Scientist: The target is 50S ribosomal protein L29 from Desulforamulus, or possibly one domain of it: MSLTSEELREAMFRTRLEVFELMYQLRITTDPLERKSIKIRIKTLQRLHYWQIRQLQHLEEQECPLNK

The starting binder is an antibody Fv: VH: QVQLKESGPGLVAPSQSLSITCTVSGFSLRNYFFHWVRQPPGKGLEWLGVIPSPDRTYYNSALMSRVSISKDNSKSQVFLKMKSLQTDDTAMYYCARDDLDSKGFRFTLEYWGQGTSVTVSS VL: QAVVTQESALTTSPGETVTLTCRSSTGAITTDNHPNWVQEKPDHLFTGLIGGTSDRLPGVPARFSGSLIGDKAALTITGAQTEDEAIYFCALATFNNIVFGGGTKLTVL

Predicted starting complex, target first:
């Protein structure tokens, strides 16, 4: 089952929210190893977010093919 | 078309509370973060807070005891409430949308409302 | 608490290149501060220009670019136009806040 553009936007929102909360945690975390772990998780989610942006562009082109 | 419009009381007496509503159109409210920002007359901008989700809010640390932000996805509305107003709370108050299409940035401030004027005076 | 400092005023002419800067009292600005640039035109018309240091937001003219220069964030207008006369704010993510600079009034004569 393929995602609609609205479903994908909801998934992107959840990804963005998790990144935002991790950046907040990073602000209050002082242990260098914990900070590194949080940064790695942020990077992983940012790569997912980049992939989601590309998928959204693809879906919106399919849903509105006359928009060039 | 993306639009944000603030509405508030205009004039408020000292020690009273403020409620401002930001009504959005042209997009789904549920998928975006929203910021509140104010600008006192002849001064710069002051960030008040952000609402990433209905149960998560983050506030300017200097104001967090007096500020509450909420949203109602079904009404396409975001709310700012402030208590214990004083004359130095006189300002233009703005809501701004944080763009989900950002490439993992912590925040963006792409679209702003026109603002609503609040004067705190006896 | 961070203090974010901008030039109070700059003057340029149509067709010239002008650079506005933004400095933080807490140290060098990096991409982790996620610098943003916002334009205020008369009657409280605010528009986002730049997010994430250098990314133009949708609909922003190509003459606007963002960068880091040394310890500062910068907004460069390449080939300024008369309609670029406005107040420009930078905003930075800091420890517990988003902090705006005082704004730069750009005059285009």
């Amino acid at each position: 089952m393929s995602l609609t553009s609205e479903e994908l936007r909801e998934a992107m929102f959840r990804t963005r929210l998790e990144v935002f909360e991790l950046m907040y945690q990073l602000r209050i975390t002082t242990d260098p190893l914990e900070r590194k772990s949080i940064k790695i998780r942020i990077k992983t989610l940012q790569r997912l977010h980049y992939w989601q942006i590309r998928q959204l562009q693809h879906l919106e082109e399919q849903e509105c093919p006359l928009n060039k | 078309q993306v639009q944000l419009k603030e509405s508030g009381p205009g004039l408020v007496a000292p020690s009273q509370s403020l409620s401002i509503t930001c009504t959005v159109s042209g997009f789904s409210l549920r998928n975006y973060f929203f910021h509140w920002v104010r600008q006192p007359p002849g001064k710069g901008l002051e960030w008040l807070g952000v609402i990433p989700s209905p149960d998560r809010t983050y506030y300017n640390s200097a104001l967090m005891s007096r500020v509450s932000i909420s949203k109602d996805n079904s009404k396409s509305q975001v709310f700012l409430k402030m208590k214990s107003l004083q004359t130095d709370d006189t300002a233009m108050y703005y809501c701004a949308r944080d763009d989900l299409d950002s490439k993992g940035f912590r925040f963006t401030l792409e679209y702003w409302g026109q603002g609503t004027s609040v004067t705190v005076s006896s | 608490q961070a203090v974010v400092t901008q030039e109070s005023a700059l003057t340029t002419s149509p067709g010239e290149t002008v650079t506005l800067t933004c400095r933080s009292s807490t140290g060098a600005i990096t991409t982790d501060n996620h610098p943003n640039w916002v334009q205020e035109k008369p009657d409280h018309l605010f528009t986002g220009l730049i997010g994430g240091t250098s990314d133009r937001l949708p609909g922003v003219p190509a003459r606007f670019s963002g960068s880091l220069i040394g310890d500062k964030a910068a907004l460069t207008i390449t080939g300024a136009q008369t309609e670029d006369e406005a107040i420009y704010f930078c905003a930075l993510a800091t420890f517990n806040n988003i902090v705006f600079g005082g704004g730069t009034k750009l005059t285009v004569l």

Where does it sit?

Colleague: On a helical surface. Binder residues carry HC for heavy chain or LC for light chain, numbered sequentially along each, and unprefixed residues are the target's. HC F33 lies against F13, R16, L17 and F20, while HC R30, HC R56 and HC D98 form salt bridges with E10, E21 and R16 respectively. All structures and outcomes here are computed, so experiments might show something different.

Scientist: True or false: HC L100M, HC R106G and LC F95A together weaken binding.

Colleague: False, predicted binding barely shifts, and the start remains the running best. In the third heavy loop, methionine keeps F13 and trades R16 and H49 for M12. Glycine removes a positive charge near R27, but alanine gives up a backbone hydrogen bond to that residue. Gains and losses may cancel.

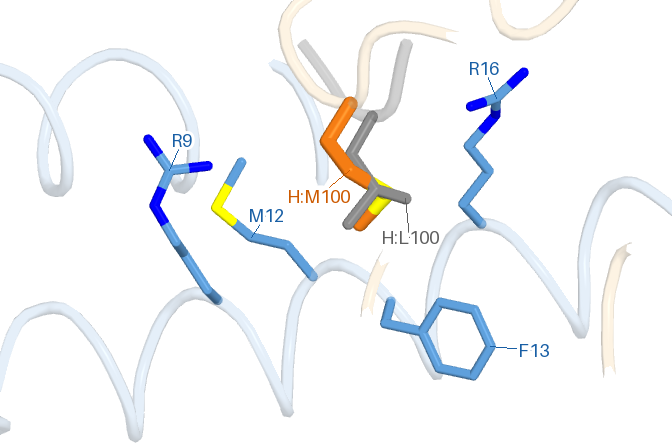
HC L100M beside R9, M12, F13 and R16, with the old side chain gray, the new one orange and target residues blue. The close-ups each come from a single predicted structure, whose polar contacts are dashed; the discussion ignores those that don't recur across predictions.

Scientist: How is binding affected by HC D101M with LC N96S?

Colleague: Hardly at all in the prediction, so neither is kept. Methionine rests on I53, L56 and Q57, where aspartate made little contact, and serine loses a faint touch on R27. The extra packing brings no evident benefit.

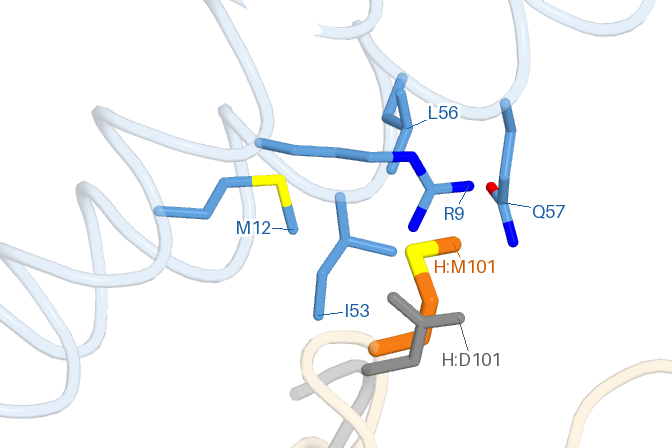
HC D101M near I53, L56 and Q57.

Scientist: What would you expect from HC N31H, HC D101R and HC K103T?

Colleague: Expect stronger binding, and this becomes the running best. Histidine, in the first heavy loop, adds packing on R9 and a hydrogen bond to E10. Arginine lies along L56 and pairs with E60, plausibly suiting that acidic neighbour better than aspartate. Threonine meets Y50, whereas lysine only grazed I53. Any of the three could contribute.

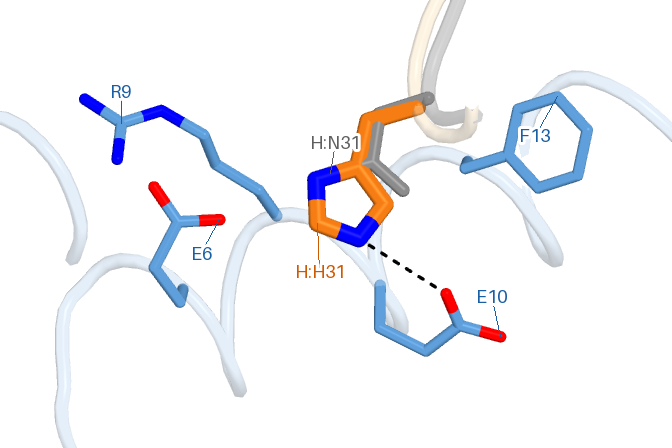
HC N31H among E6, R9, E10 and F13.

Scientist: Your verdict on HC H31S, HC R101I and HC F105L: help, hindrance or neither?

Colleague: A predicted hindrance, so we drop them. Serine loses R9 and E10, isoleucine loses L56 and the E60 salt bridge, and leucine keeps most of phenylalanine's contacts but misses M23. The shorter side chains seem to lack reach.

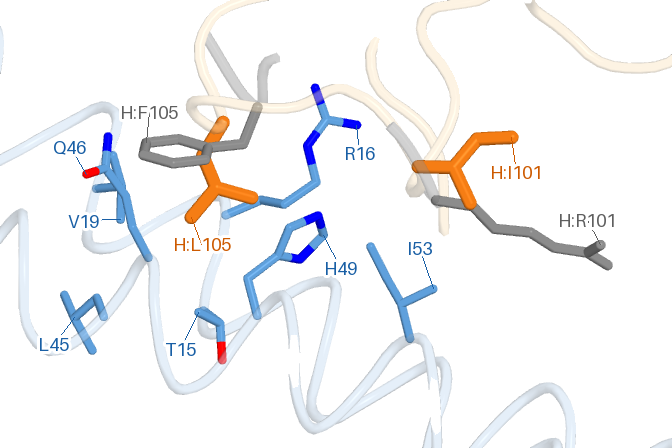
HC F105L and HC R101I with R16, V19, Q46, H49 and I53.

Scientist: In short, what is the expected effect of HC P52L with LC N96P?

Colleague: Essentially none is expected, and the running best stands. Leucine, in the second heavy loop, adds L17 to the existing F20 contact, while proline forfeits a hydrogen bond to R27 in the third light loop. That may be an even trade.

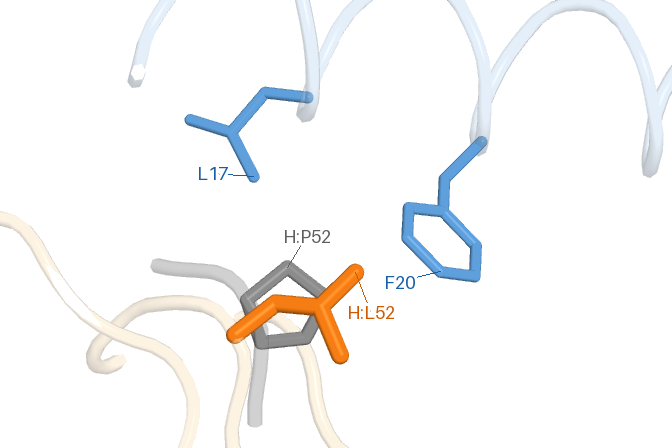
HC P52L beside L17 and F20.

Scientist: True or false: HC R30K, HC R56N and HC S102N make a weaker binder.

Colleague: False, it is predicted to be stronger, and all three carry forward. Lysine finds a salt bridge with E6, where arginine was by now only brushing E10 and F13. HC N56 replaces the E21 salt bridge with a hydrogen bond. HC N102 shifts a backbone hydrogen bond from H49 to R16 and also packs there. Gathering around R16 may help, though the step doesn't isolate it.

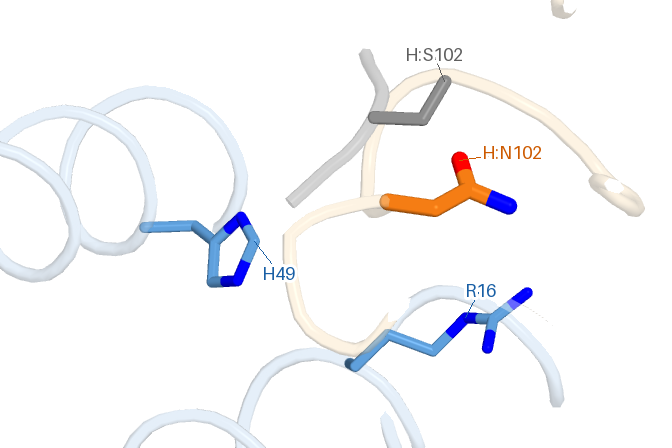
HC S102N with R16 and H49, the old binder laid onto the new pose.

Scientist: How does binding respond to HC D98L, HC R101N and HC N102S?

Colleague: Very negatively in the prediction, so they are discarded. Leucine cannot replace aspartate's salt bridge to R16, asparagine loses the one to E60, and serine lets go of R16. Removing two charge pairs at once probably costs more than new packing by HC F105 returns.

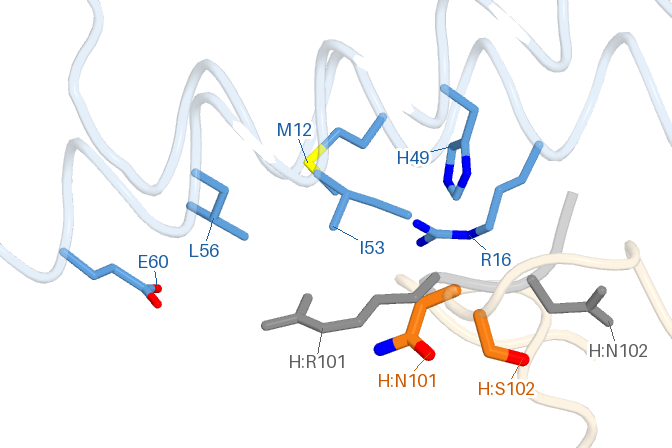
HC R101N and HC N102S with R16, H49, I53 and E60.

Scientist: What should I expect with HC F33A, HC P52K and HC T103D?

Colleague: Expect much weaker binding, and no change of running best. The variant has no reliable placement, so its contacts are unknown. Alanine removes the ring covering F13, R16, L17 and F20, lysine puts charge where proline met F20, and aspartate replaces a threonine now touching R16 and H49. Disrupting the hydrophobic centre is one plausible cause.

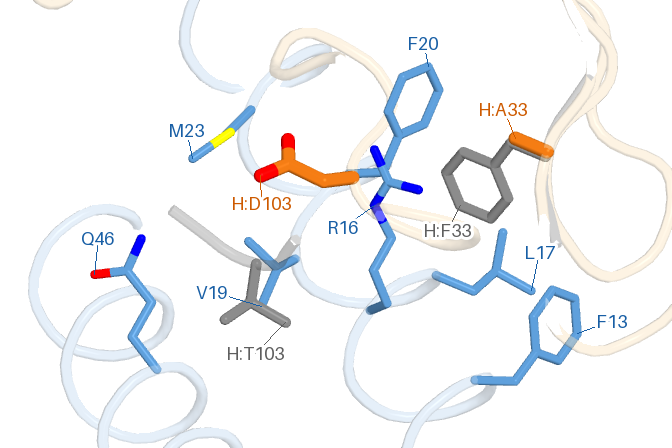
HC T103D and HC F33A with F13, R16, L17 and F20, the variant laid onto the earlier design's pose.

Scientist: Are HC K30R, HC R101N and HC T103R a help, a hindrance or neither?

Colleague: A large predicted hindrance, and none is kept. HC R30 loses the E6 salt bridge, HC N101 lets go of I53 and E60, and HC R103 leaves R16 and H49. Even the unchanged HC D98 parts from R16, suggesting the whole loop sits differently.

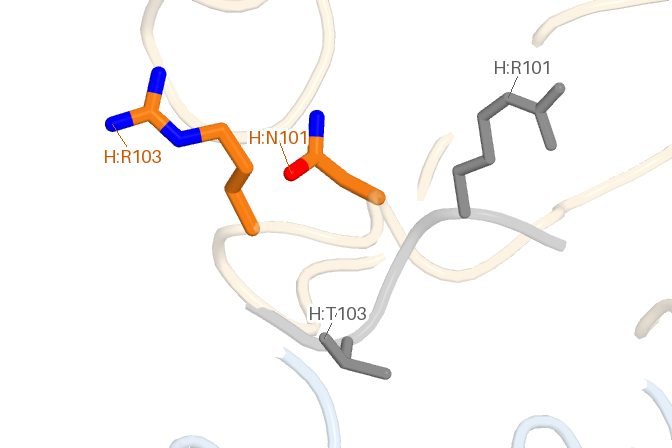
HC R101N and HC T103R, the old binder laid onto the new pose.

Scientist: Briefly, what should HC P52L, HC N102S and HC T103R do?

Colleague: They are expected to diminish binding, so the running best holds. Leucine again adds L17, but serine turns from R16 to H49, and arginine abandons both for Y50. HC F33 also loses F20. The looser hold on R16 may outweigh the added packing.

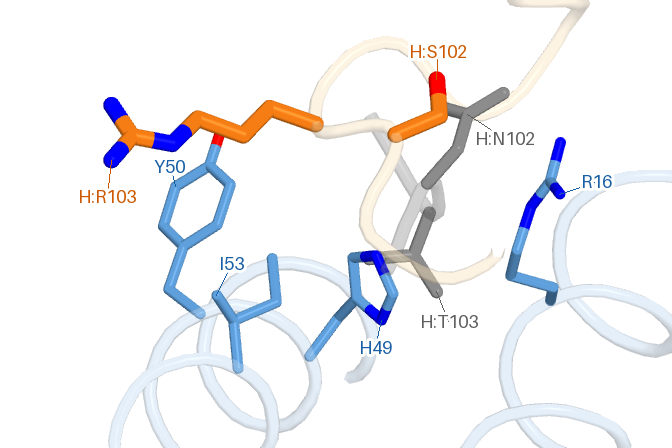
HC T103R and HC N102S with R16, H49 and Y50, the old binder laid onto the new pose.

Scientist: True or false: HC V50T, HC Y58D and HC D98E weaken binding.

Colleague: True in the prediction, and we leave them behind. Threonine, like valine, only skims F20. Aspartate gains a salt bridge with R27 but gives up tyrosine's packing on Y24. Glutamate preserves the R16 salt bridge, though HC N102 stops packing there. A new charge pair may not repay a lost aromatic contact.

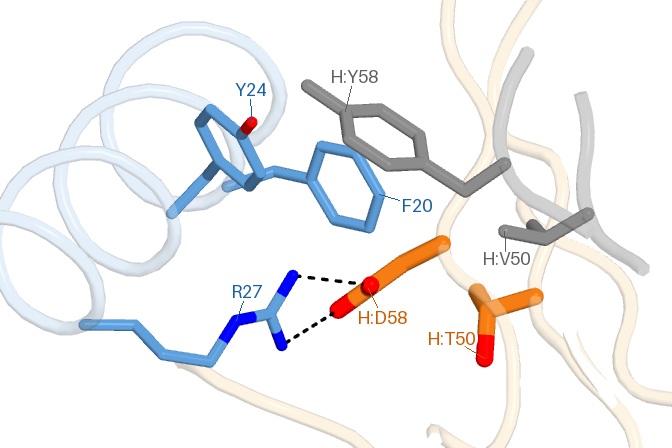
HC Y58D and HC V50T near F20, Y24 and R27.

Scientist: How is binding affected by HC H31N, HC N102S and HC T103E?

Colleague: It is predicted to fall sharply, so these go too. Asparagine loses histidine's packing on R9, serine loses the hold on R16, and glutamate leaves R16 and H49 for a glancing contact with Y50. Nothing firm replaces those contacts, which likely explains the drop.

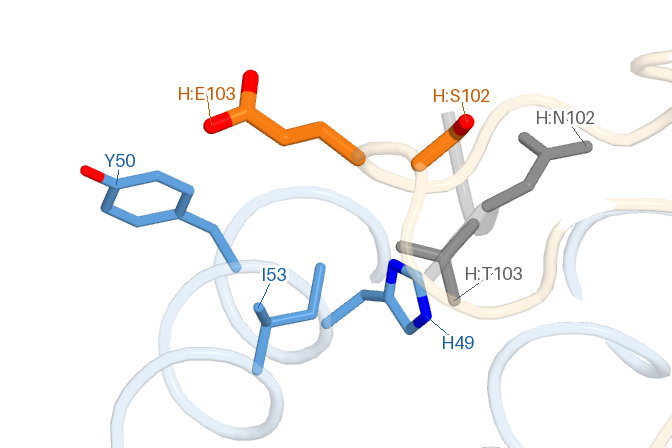
HC T103E and HC N102S near H49, Y50 and I53, the old binder laid onto the new pose.

Scientist: What would you expect from HC D99I with LC N96P?

Colleague: Expect stronger binding, giving a new running best. HC I99 makes a backbone hydrogen bond to R16, which aspartate scarcely touched. Proline rests on R27, where asparagine had no lasting contact. HC F105 gains V19, F20 and Q46, although HC K30 loses E6, and HC P52 and HC Y58 leave F20. Isoleucine may act through loop shape, but the credit is shared.

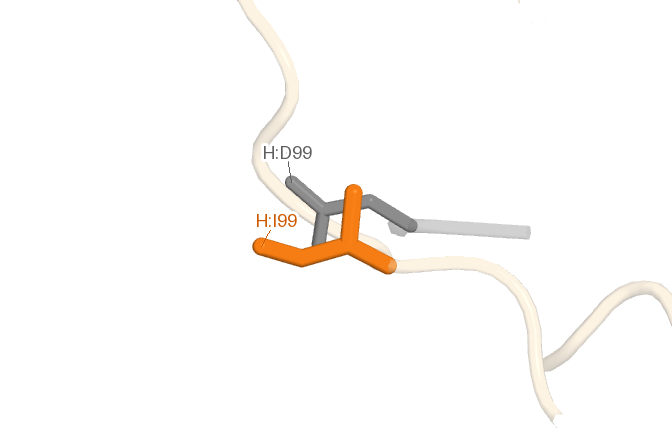
Close-up of HC D99I.

Scientist: Your verdict on HC I99D with LC H34Y?

Colleague: A predicted hindrance, so neither stays. Aspartate keeps the backbone bond to R16, and tyrosine, in the first light loop, makes a new contact with M23. However, HC F105, HC F107 and LC F95 all leave F20 as HC P52 and HC Y58 return to it. That suggests the arrangement of rings around F20 matters more than the backbone bond.

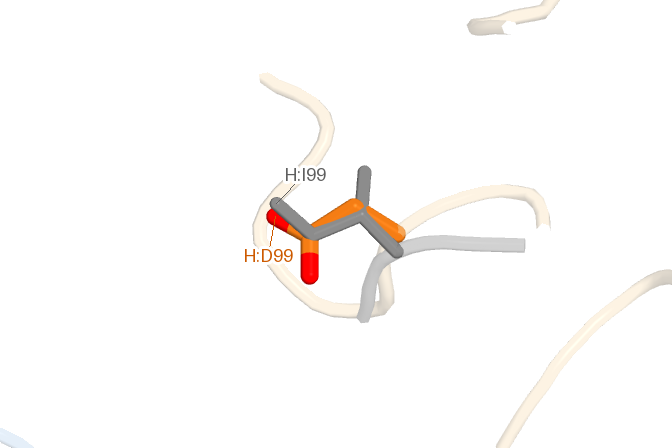
Close-up of HC I99D.

Scientist: In short, what is expected of HC K30R, HC H31R and HC N56R?

Colleague: Greatly diminished binding is expected, and the running best stands. HC R30 gains a salt bridge with E10, HC R56 gains one with E21, and HC R31 replaces histidine's hydrogen bonds to E6 and E10 with salt bridges. These contacts don't explain the loss. Exposed charge pairs often add little, since they compete with water.

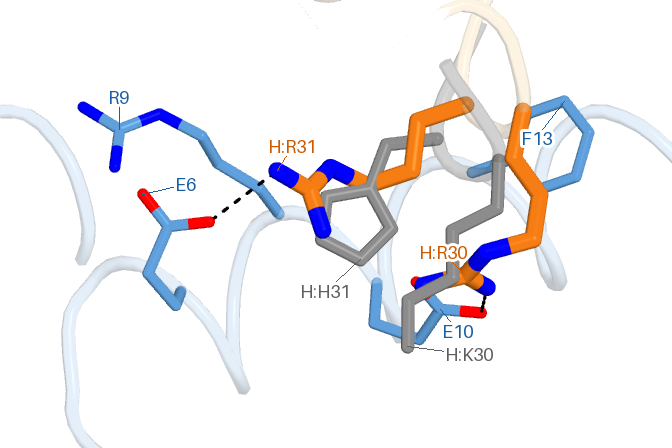
HC H31R and HC K30R among E6, R9, E10 and F13.

Scientist: True or false: HC I99D, HC T103R and LC P96G give a weaker binder.

Colleague: True, far weaker by prediction, and they are dropped. No dependable pose emerges. The residues replaced were touching R16, Y50 and R27 respectively. Glycine is much more flexible than proline and may loosen its loop, but the other two swaps also appear in earlier declines.

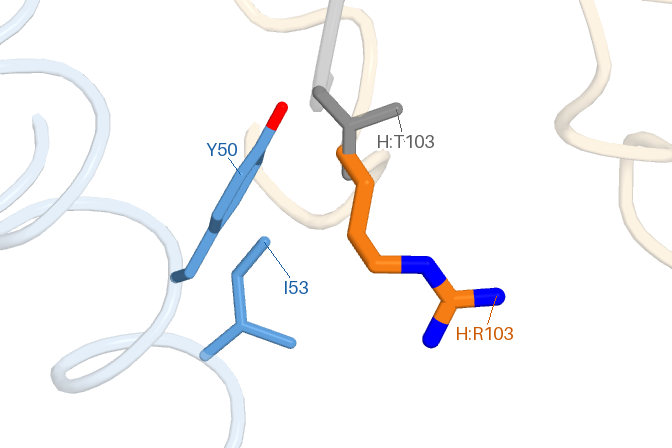
HC T103R beside Y50 and I53.

Scientist: How does binding respond to HC K30R, HC R101N and LC P96D?

Colleague: Negatively in the prediction, so nothing carries forward. HC R30 is as marginal as the lysine was. Aspartate trades proline's packing on R27 for a salt bridge and adds a hydrogen bond to Y24. Asparagine keeps I53 but loses L56 and E60, and HC F105 slips off F20. Those losses apparently dominate.

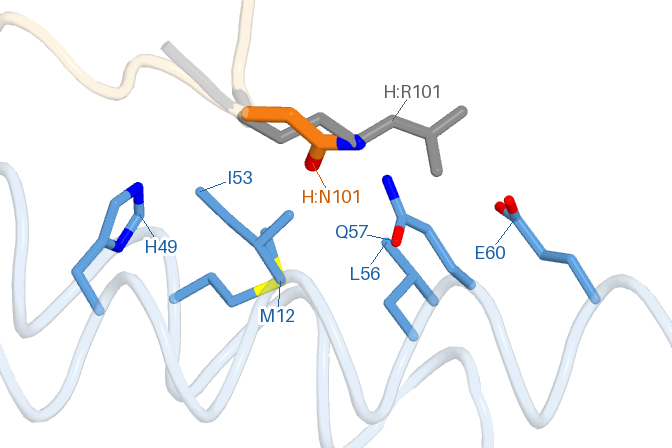
HC R101N with I53, L56 and E60.

Scientist: What would you expect from HC R101V with HC T103S?

Colleague: Expect much weaker binding, so neither is kept. Valine retains I53 without reaching L56 or E60. Serine, lacking threonine's methyl group, only grazes Y50. HC F105 and HC F107 also leave F20, so the effect seems to spread along the loop.

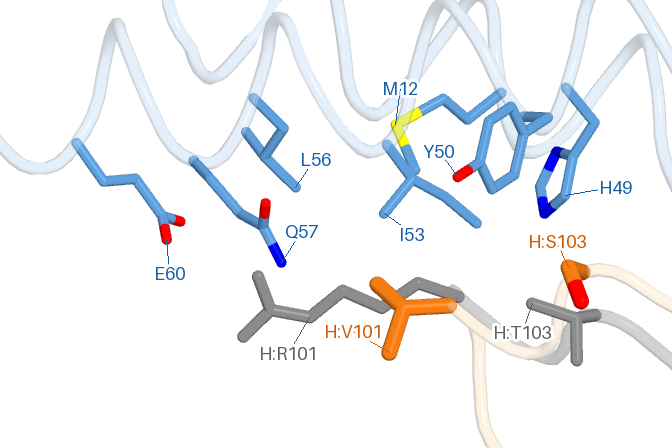
HC R101V and HC T103S with Y50, I53, L56 and E60.

Scientist: Which design is best overall?

Colleague: The one carrying HC R30K, HC N31H, HC R56N, HC D99I, HC D101R, HC S102N, HC K103T and LC N96P. It has a confidently modelled interface and is predicted to bind far better than the start.

Its sequence is: VH: QVQLKESGPGLVAPSQSLSITCTVSGFSLKHYFFHWVRQPPGKGLEWLGVIPSPDNTYYNSALMSRVSISKDNSKSQVFLKMKSLQTDDTAMYYCARDILRNTGFRFTLEYWGQGTSVTVSS VL: QAVVTQESALTTSPGETVTLTCRSSTGAITTDNHPNWVQEKPDHLFTGLIGGTSDRLPGVPARFSGSLIGDKAALTITGAQTEDEAIYFCALATFPNIVFGGGTKLTVL

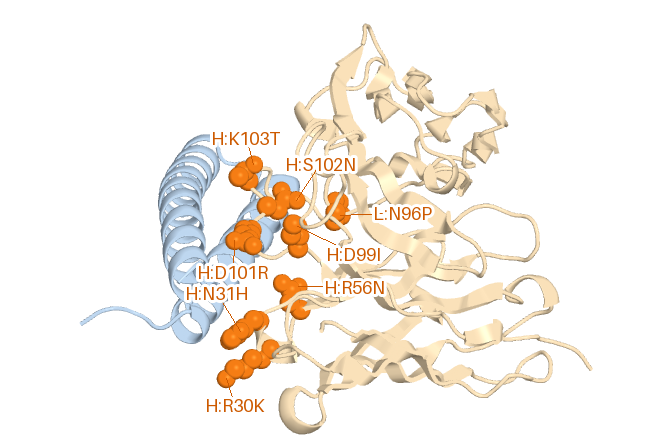
The whole final complex, target pale blue and binder pale orange, with side chains that differ from the start as orange spheres.

Scientist: So what does this target want from a binder?

Colleague: The predictions favor an aromatic centre, with HC F33 across F13, L17 and F20, HC F105, HC F107 and LC F95 around F20, and HC Y58 on Y24. R16 is paired with acidic HC D98. At the edges, they favor HC H31 for hydrogen bonds to E6 and E10, long, positive HC R101 for L56 and E60, and compact, neutral HC T103 against Y50. HC I99 and LC P96 do well together, and HC N102 fares better than serine in the combinations tried.

They argue against shortening HC R101, putting charge in place of HC T103, removing the central rings, or adding arginines just to collect salt bridges. Every step combines swaps, so each single-position preference remains an inference.